# Reshaping a minibinder against phospholipase A2

The binder covers a surface of rodent phospholipase A2 formed by helices near the start of the chain and by neighbouring loops, where aromatic and leucine side chains lie among polar and charged ones. It is an 83-residue minibinder that meets this surface with its first two helices.

Target sequence: MKLLLLITLLAAGATAHSITRRALWQFRNVIKCTIPGSNPLLEYNNYGCYCGLGGSGTPVDELDRCCQTHDNCYTQAKKLKDCKVLIDNPYTNSYSFTCSGNVVTCSAKNNACEDFICNCDREAAICFSKAPYNKENKGIKC

Starting binder sequence: SAEKALRTLEEIRQFVREWREETMANPKGSRQDIDAFILMLQMFRASLIRFRDEDAPDNPEIRALVNEIVGMIDEFLAELRAL

Predicted complex (target, then binder):
Amino acid sequence: MKLLLLITLLAAGATAHSITRRALWQFRNVIKCTIPGSNPLLEYNNYGCYCGLGGSGTPVDELDRCCQTHDNCYTQAKKLKDCKVLIDNPYTNSYSFTCSGNVVTCSAKNNACEDFICNCDREAAICFSKAPYNKENKGIKC
Amino acid sequence: SAEKALRTLEEIRQFVREWREETMANPKGSRQDIDAFILMLQMFRASLIRFRDEDAPDNPEIRALVNEIVGMIDEFLAELRAL
């Protein structure tokens, strides 16, 4: 598993949901706005079948379905013109958002791709805030 | 652009600082959870180095900022491994 993850990251495979190709810091900040006091990269990494790296099998609970929906949202974003390149280059391409209270607002200055991705992340954070967290689903095999 | 990359890297530096402080203030999780987190952090570190070397080989400002962030990540990794 660890070697396969490293190979996938190095090869930048199209089917891999590589965590290093997402704007990890942006998604974390969106979740922190919506769920203050969470540590999203510790809590939502390696959870269920879809939260973190990879995605296969049947989602095991509501939180895992949130992650599956988020993965599918990114898959749809990659079908937008020039959006795959933006997703694959997070250090030079990122969306803007504001946090007021616990509410994320995607910036009107975002282009179509950035706006789509921002809304993928925003909707996932809302989904996470409503879903029960089942610690027994951390680190399972799918 | 180089300017966008520098602003993004400044955000990443702040993210790493906050993430480290938050995690180390209340390090909850099994050893397995912490080990999975270490792997993710190592992959993030590798991604930063790849960006520095492949996309900004001739930009000393970007290279310096990436090196600073990598140093912060290395301190964070050491703290996590000591748990």
């Amino acid at each position: 598993m660890k070697l396969l993850l490293l190979i996938t990251l190095l090869a930048a495979g199209a089917t891999a949901h590589s965590i290093t190709r997402r704007a990890l810091w942006q998604f974390r900040n969106v979740i922190k706005c919506t769920i203050p006091g969470s540590n999203p990269l510790l809590e939502y990494n390696n959870y269920g079948c879809y939260c973190g790296l990879g995605g296969s099998g049947t989602p095991v609970d509501e939180l895992d379905r949130c992650c599956q929906t988020h993965d599918n949202c990114y898959t749809q974003a990659k079908k937008l013109k020039d959006c795959k390149v933006l997703i694959d280059n997070p250090y030079t391409n990122s969306y803007s958002f504001t946090c007021s209270g616990n509410v994320v607002t995607c910036s009107a200055k975002n282009n179509a791709c950035e706006d789509f991705i921002c809304n993928c992340d925003r909707e996932a954070a809302i989904c996470f805030s409503k879903a029960p967290y089942n610690k027994e689903n951390k680190g399972i095999k799918c | 652009s180089a300017e966008k990359a520098l602003r993004t890297l400044e955000e990443i530096r702040q993210f790493v600082r906050e993430w480290r402080e938050e995690t180390m203030a209340n390090p909850k999780g099994s050893r397995q959870d912490i080990d999975a987190f270490i792997l993710m952090l190592q992959m993030f570190r590798a991604s930063l180095i790849r960006f520095r070397d492949e996309d900004a080989p001739d930009n000393p400002e970007i290279r310096a900022l990436v090196n600073e962030i990598v140093g912060m990540i290395d301190e964070f990794l050491a703290e996590l491994r000591a748990l």

All structures and binding changes here are computed predictions, not measurements. Each design is made from the best design so far and compared with it. Replacements are always in the binder.

## Asn26Val

Asn26, in the loop between the binder's first two helices, has no lasting contact with the target. What does valine here do to complex formation?

Result: Complex formation is predicted to be favoured, and Asn26Val is carried forward. Val26 grazes target Asn39 and Leu42, so a nonpolar side chain may be a better neighbour for that leucine, although the contact is light.

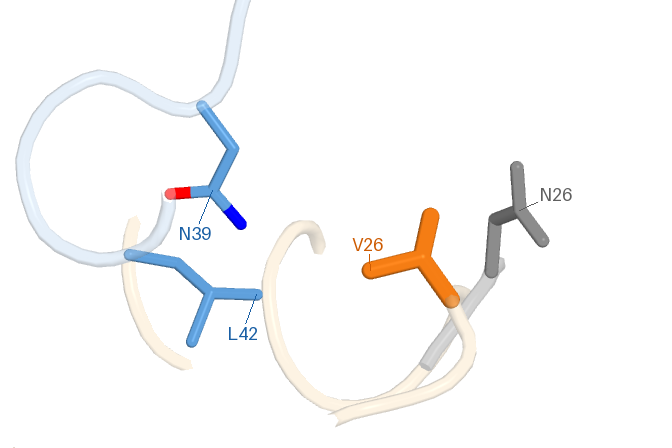
Asn26Val beside target Asn39 and Leu42, with the old side chain gray, the new one orange and target residues blue. In every panel, a dashed line is a polar contact in that particular model; the text goes by what most predictions agree on, which may be fewer bonds.

## Ile12Asn + Leu48Thr

Ile12 in helix 1 rests against target Trp25 and Tyr91, and Leu48 in helix 2 also meets Tyr91. Which way do two polar replacements shift affinity?

Result: Neither way; predicted affinity is about the same, and the pair is not kept. Asn12 hydrogen-bonds to target Trp25 and Thr48 to Tyr91, and both lie against that tyrosine. The new bonds may offset the loss of nonpolar surface.

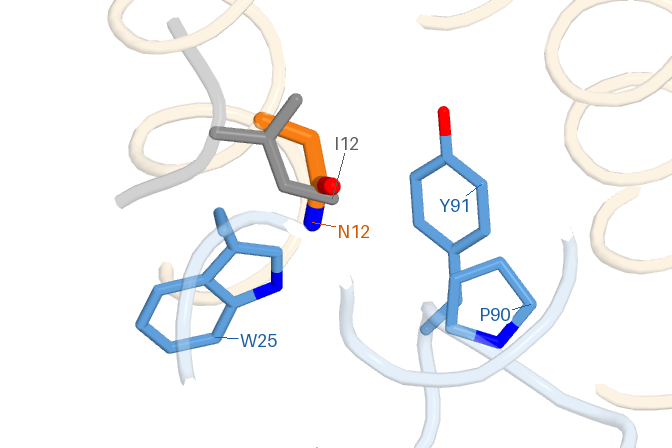
Ile12Asn with target Trp25, Pro90 and Tyr91.

## Ala36Ser + Met40Trp

In helix 2, Ala36 touches target Asn46 and makes a backbone hydrogen bond to Asn45, while Met40 lies against target Leu41 and Asn45. How does enlarging both affect binding strength?

Result: Predicted binding strength decreases, and the design is set aside. Ser36 only brushes the two asparagines, while Trp40 meets target Leu24 and Leu41. The bulky ring may ease the helix away from target Asn45, but neither replacement is tested alone.

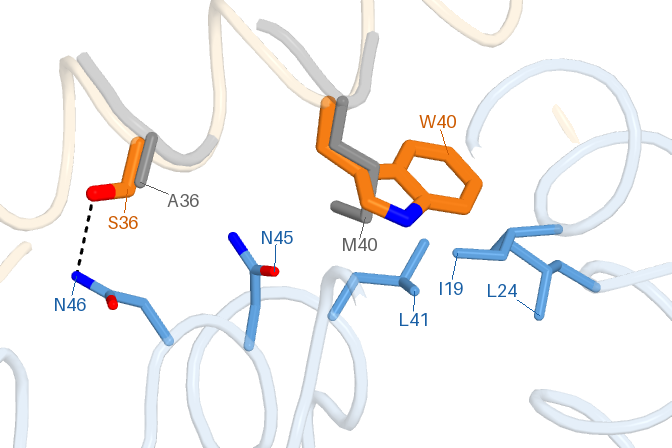
Ala36Ser + Met40Trp with target Leu24, Leu41, Asn45 and Asn46.

## Pro27Tyr + Asp33Gln

The binder's loop residue Pro27 skims target Leu42, and Asp33 in helix 2 sits against target Lys138. Is there reason to worry that tyrosine and glutamine might wreck binding?

Result: No, they are predicted to leave binding much as it is, and they are not retained. Tyr27 finds no steady partner. Gln33 touches target Leu42 and hydrogen-bonds to Lys138, which may compensate for the missing charge.

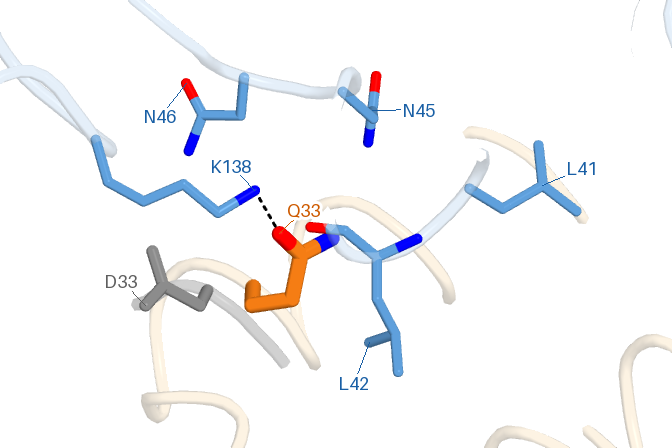
Asp33Gln with target Leu42, Asn46 and Lys138.

## Glu22Ser + Met43Asn

Glu22 in helix 1 forms salt bridges with target Arg28 and Lys32, and Met43 in helix 2 contacts target Leu53. How does complex formation fare with serine and asparagine in their places?

Result: It is predicted to be strongly disfavoured, and the pair is dropped. The binder cannot be placed reliably, so its new contacts are unknown. Losing the salt bridges is a plausible cause, though losing the methionine may also matter.

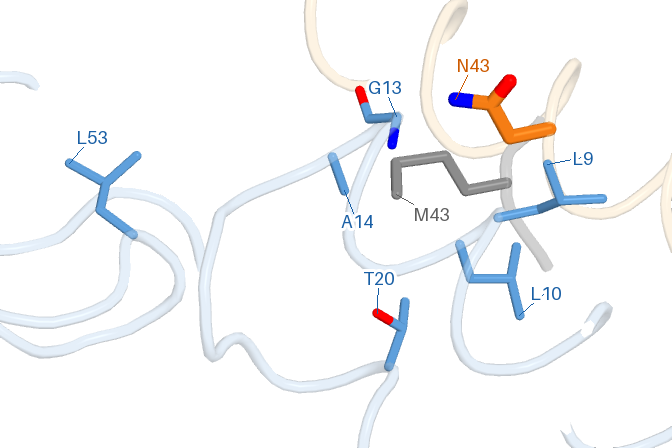
Met43Asn with target Leu9, Leu10, Thr20 and Leu53.

## Glu18Ser

Glu18 in helix 1 also forms a salt bridge with target Arg28. In which direction does serine move affinity?

Result: In neither; affinity is expected to stay roughly level, and the best design so far stands. Ser18 hydrogen-bonds to the same arginine, suggesting that a neutral polar partner is enough here.

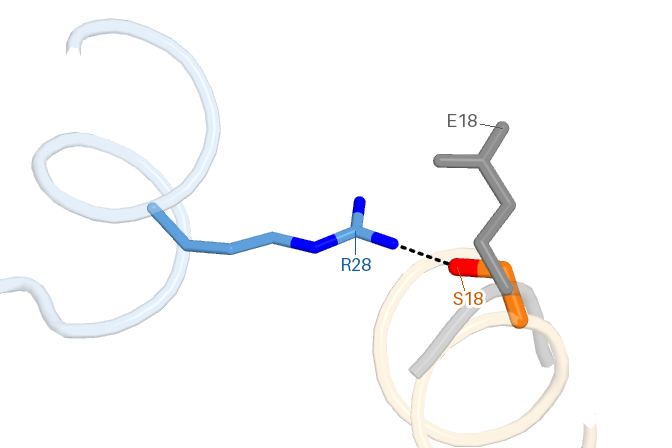
Glu18Ser with target Arg28.

## Ala36Ser + Ser47Asp

Ala36 meets target Asn45 and Asn46, while Ser47, further along helix 2, hydrogen-bonds to target Tyr91. What is the impact of these replacements on binding strength?

Result: Predicted binding strength increases greatly, and both are carried forward. Ser36 hydrogen-bonds to target Asn45. Asp47 keeps the bond to target Tyr91, adds a salt bridge with Arg21 and nestles against both. Binder Gln32 also gains contact with target Gly139. The new charge pair is an attractive explanation, but the gain belongs to the two replacements together.

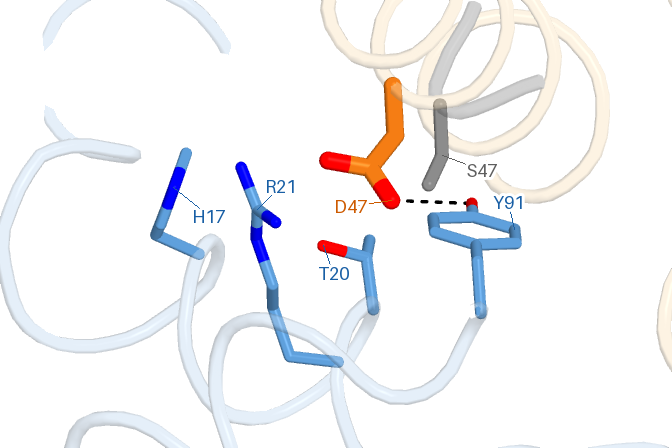
Ser47Asp with target His17, Thr20, Arg21 and Tyr91.

## Glu22His

Glu22 still pairs with target Arg28 and Lys32. Should histidine here raise concern for binding?

Result: Yes, binding is predicted to worsen sharply, so glutamate stays. His22 leans on target Asn39 and forms neither salt bridge. As the only replacement, it shows that this position matters, probably because a mostly neutral ring cannot satisfy two positive side chains.

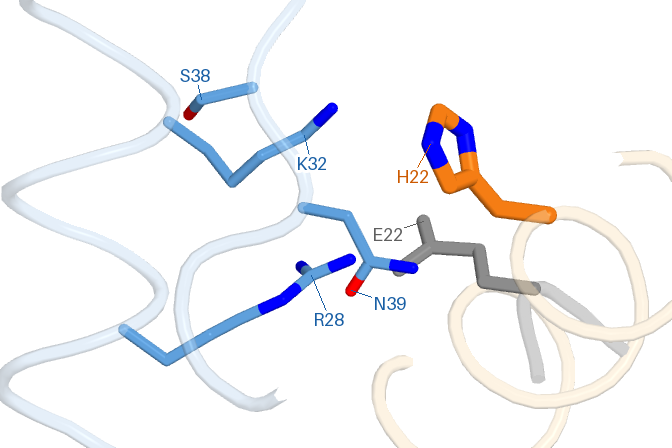
Glu22His with target Arg28, Lys32 and Asn39.

## Asp33Glu + Leu48Trp

Asp33 touches target Leu42 and forms a salt bridge with Lys138, while Leu48 rests on target Tyr91. What do larger side chains at both positions mean for complex formation?

Result: It is predicted to be heavily disfavoured, and neither is kept. No dependable bound arrangement emerges, so contacts cannot explain the loss. Crowding at either position is possible.

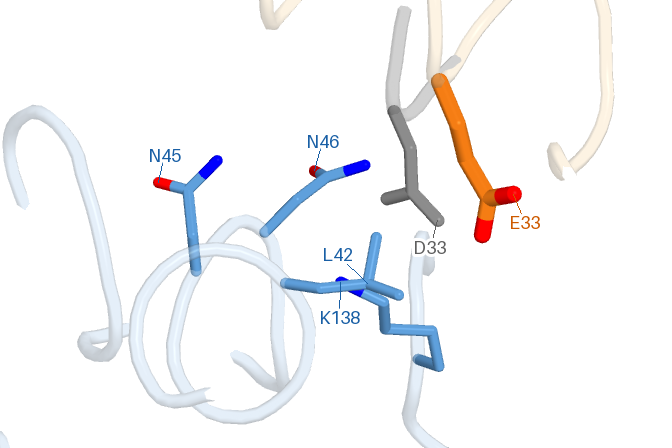
Asp33Glu, with the variant laid onto the earlier design's pose, near target Leu42, Asn45, Asn46 and Lys138.

## Ile12Val + Leu39Gln

Ile12 contacts target Trp25 and Tyr91, and Leu39 in helix 2 lies against target Thr8 and Leu53. Where do valine and glutamine take affinity?

Result: Downward; predicted affinity drops, and the design is left behind. Val12 keeps both aromatic partners, whereas Gln39 retains only target Leu53. Binder Asp33 also loses contact with target Leu42. Poorer nonpolar packing at position 39 may contribute, though its effect is not isolated.

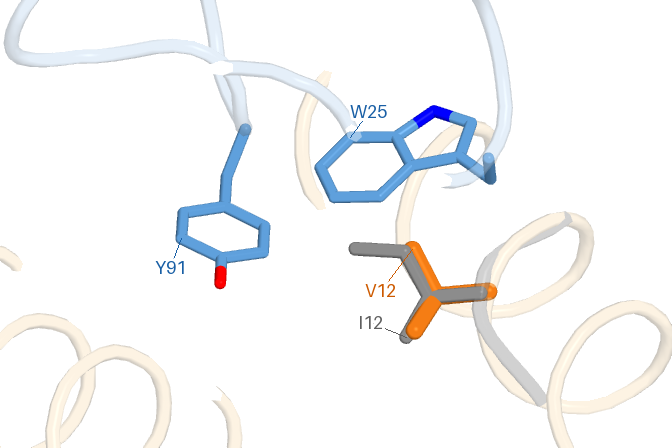
Ile12Val with target Trp25 and Tyr91.

## Glu11Gly + Leu39Ala

Glu11 in helix 1 just reaches target Trp25, and Leu39 contacts target Thr8 and Leu53. How does trimming both change binding strength?

Result: Computed binding strength decreases, so the best design so far is unchanged. Gly11 remains in faint contact with target Trp25, while Ala39 has no consistent partner. The cost could come from the missing leucine, from glycine's tendency to loosen helices, or from both.

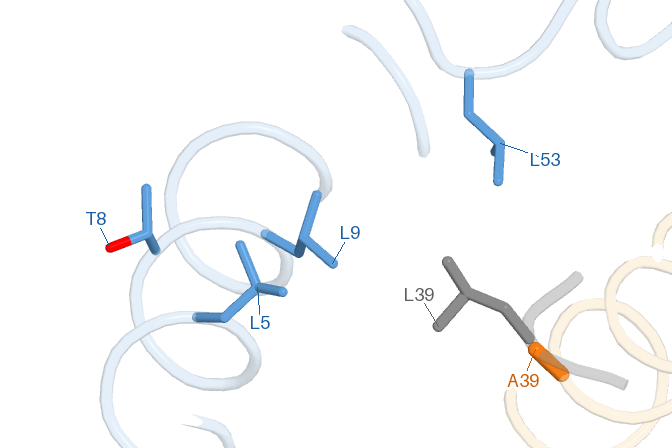
Leu39Ala with target Leu5, Thr8, Leu9 and Leu53.

## Ala5Ile + Gly29Val

Ala5 in helix 1 brushes target Tyr91 and Thr92, and the binder's loop residue Gly29 makes no regular contact. Should we fear that two branched side chains will spoil binding?

Result: No, they are predicted to enhance it, and both are carried forward. Ile5 settles against target Thr92, and Val29 lightly touches target Leu42. Binder Val26 now sits firmly against that leucine, and Glu22 adds a backbone hydrogen bond to target Asn39. A better seated loop may help, as may the added packing at position 5.

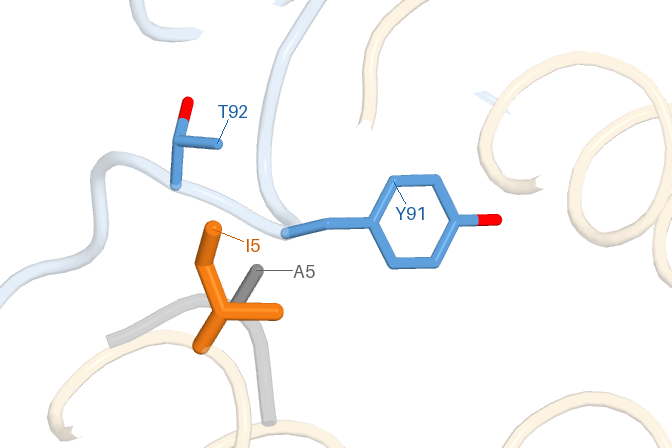
Ala5Ile with target Tyr91 and Thr92.

## Leu48Trp

Leu48 lies against target Tyr91. How does tryptophan, this time alone, affect complex formation?

Result: Complex formation is predicted to be disfavoured, and leucine stays. Trp48 still meets the tyrosine, but binder Ile12 loses contact with it, and binder Phe44 parts from target Trp25. Despite new contacts elsewhere, the large ring seems to disturb the fit around these aromatic residues.

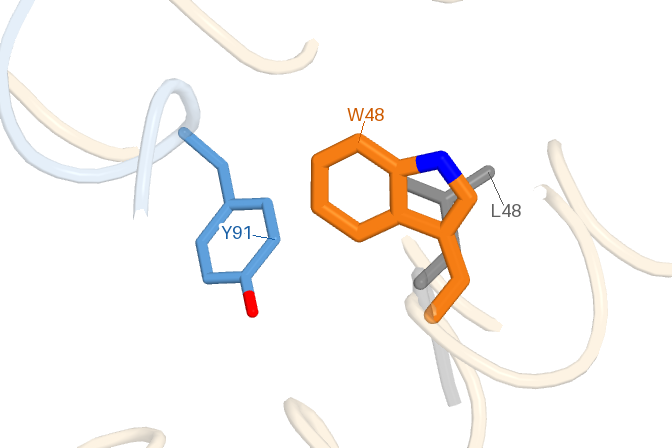
Leu48Trp with target Tyr91.

## Ile5Ala + Ile12Val

Ile5 rests on target Thr92, and Ile12 on target Trp25 and Tyr91. Which way does shortening both send affinity?

Result: Neither way; modelled affinity is about the same, and both isoleucines stay. Ala5 only skims target Tyr91 and Thr92, and Val12 holds target Trp25 alone. Binder Lys4, Thr8 and Leu9 gain contacts with target Tyr91 or Thr92, perhaps making up the difference.

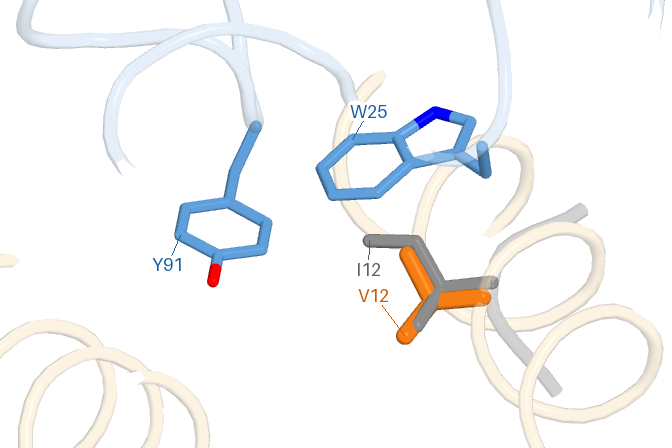
Ile12Val beside target Trp25 and Tyr91.

## Glu22Trp + Leu39Phe

Glu22 has salt bridges to target Arg28 and Lys32 and a backbone bond to Asn39, while Leu39 now merely grazes target Ala16. What do two aromatic replacements do to binding strength?

Result: Predicted binding strength falls steeply, and the pair is discarded. Trp22 spreads over target Asn39, Leu41 and Leu42, and Phe39 meets target Leu53. Added packing apparently cannot replace the salt bridges, although Phe39 may share the blame.

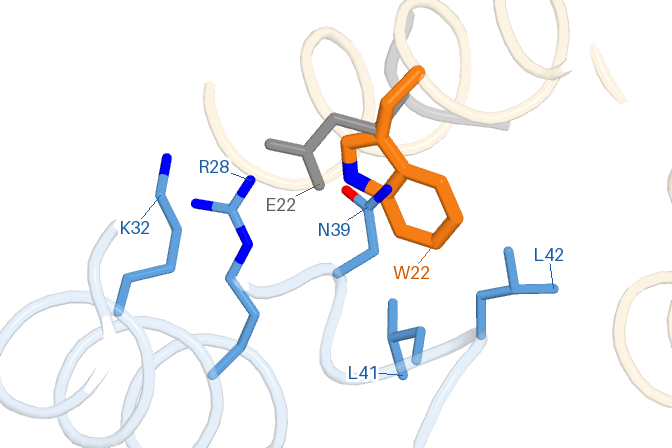
Glu22Trp with target Arg28, Lys32, Asn39, Leu41 and Leu42.

## Phe51Asn

Phe51 in helix 2 covers target Tyr91 and Thr92. Is asparagine here a threat to binding?

Result: Yes, binding is predicted to worsen, and phenylalanine is retained. Asn51 hydrogen-bonds to target Asn89 and touches Pro90 and Tyr91, while binder Ile5 loses target Thr92. A small amide probably covers this loop less well than a broad ring.

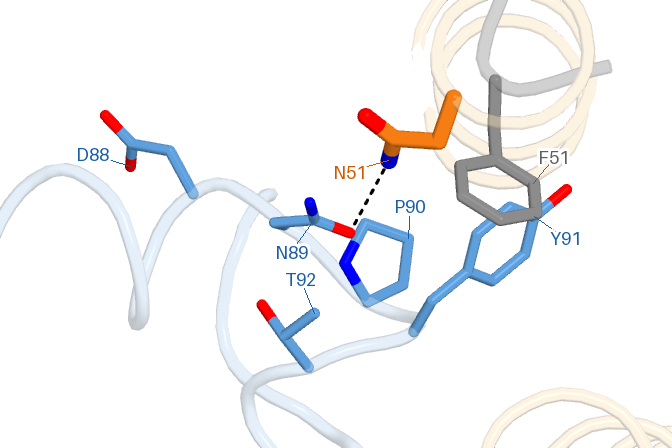
Phe51Asn with target Asn89, Pro90, Tyr91 and Thr92.

## Ile5Asn + Asp47Lys

Ile5 contacts target Thr92, and Asp47 lies against target Tyr91 and hydrogen-bonds to it. What follows for complex formation when one turns polar and the other reverses charge?

Result: It is predicted to be disfavoured, and neither replacement is kept. Asn5 makes only glancing contact with target Tyr91 and Thr92. Lys47 touches the tyrosine without the hydrogen bond, and its positive charge may be unwelcome near target Arg21. The two replacements' effects are not separated.

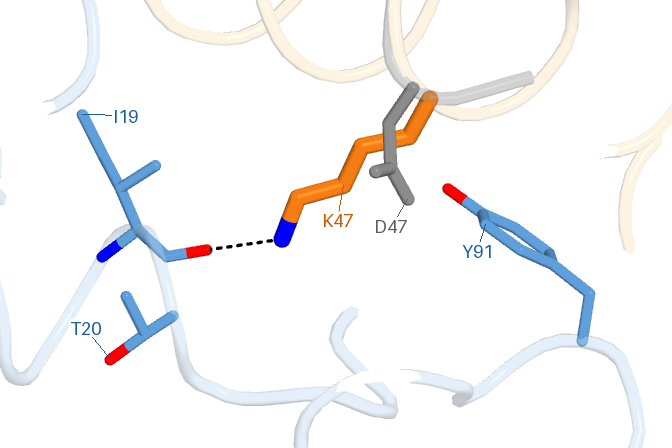
Asp47Lys with target Ile19, Thr20 and Tyr91.

## Ala5Ile + Asn26Val + Gly29Val + Ala36Ser + Ser47Asp

The best design overall carries these five replacements. It is predicted to bind far better than the starting design, and its interface is modelled with confidence.

Final binder sequence: SAEKILRTLEEIRQFVREWREETMAVPKVSRQDIDSFILMLQMFRADLIRFRDEDAPDNPEIRALVNEIVGMIDEFLAELRAL

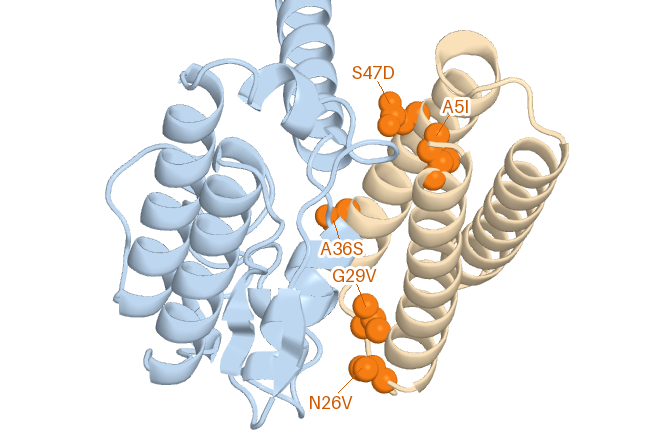
The whole final complex, with the target pale blue, the binder pale orange and the side chains that differ from the start as orange spheres.

## What does this target want from a binder?

The predictions most clearly favour glutamate at binder position 22, facing target Arg28 and Lys32: every design without it fares far worse. They also favour Asp47, near target Arg21 and Tyr91, together with Ser36 at target Asn45, although the Arg21 salt bridge is absent from the final model. Charge appears less important at binder positions 18 and 33, where neutral hydrogen-bonding residues are tolerated.

Nonpolar side chains supply much of the rest. Binder Ile12, Phe15, Phe44, Leu48 and Phe51 cover the patch around target Trp25 and Tyr91, while binder Trp19 and Phe37 meet target Leu41. The predictions prefer phenylalanine to asparagine at 51 and a modest size at 48, and they allow some freedom at 12. They favour Val26 beside target Leu42, and Ile5 with Val29 as a pair, though the evidence for Ile5 itself is weak.

They argue against removing the acid at 22, placing tryptophan at 48 or giving up the ring at 51. On the less certain evidence of paired replacements, they also discourage lysine at 47, tryptophan at 40 and replacing the leucine at 39.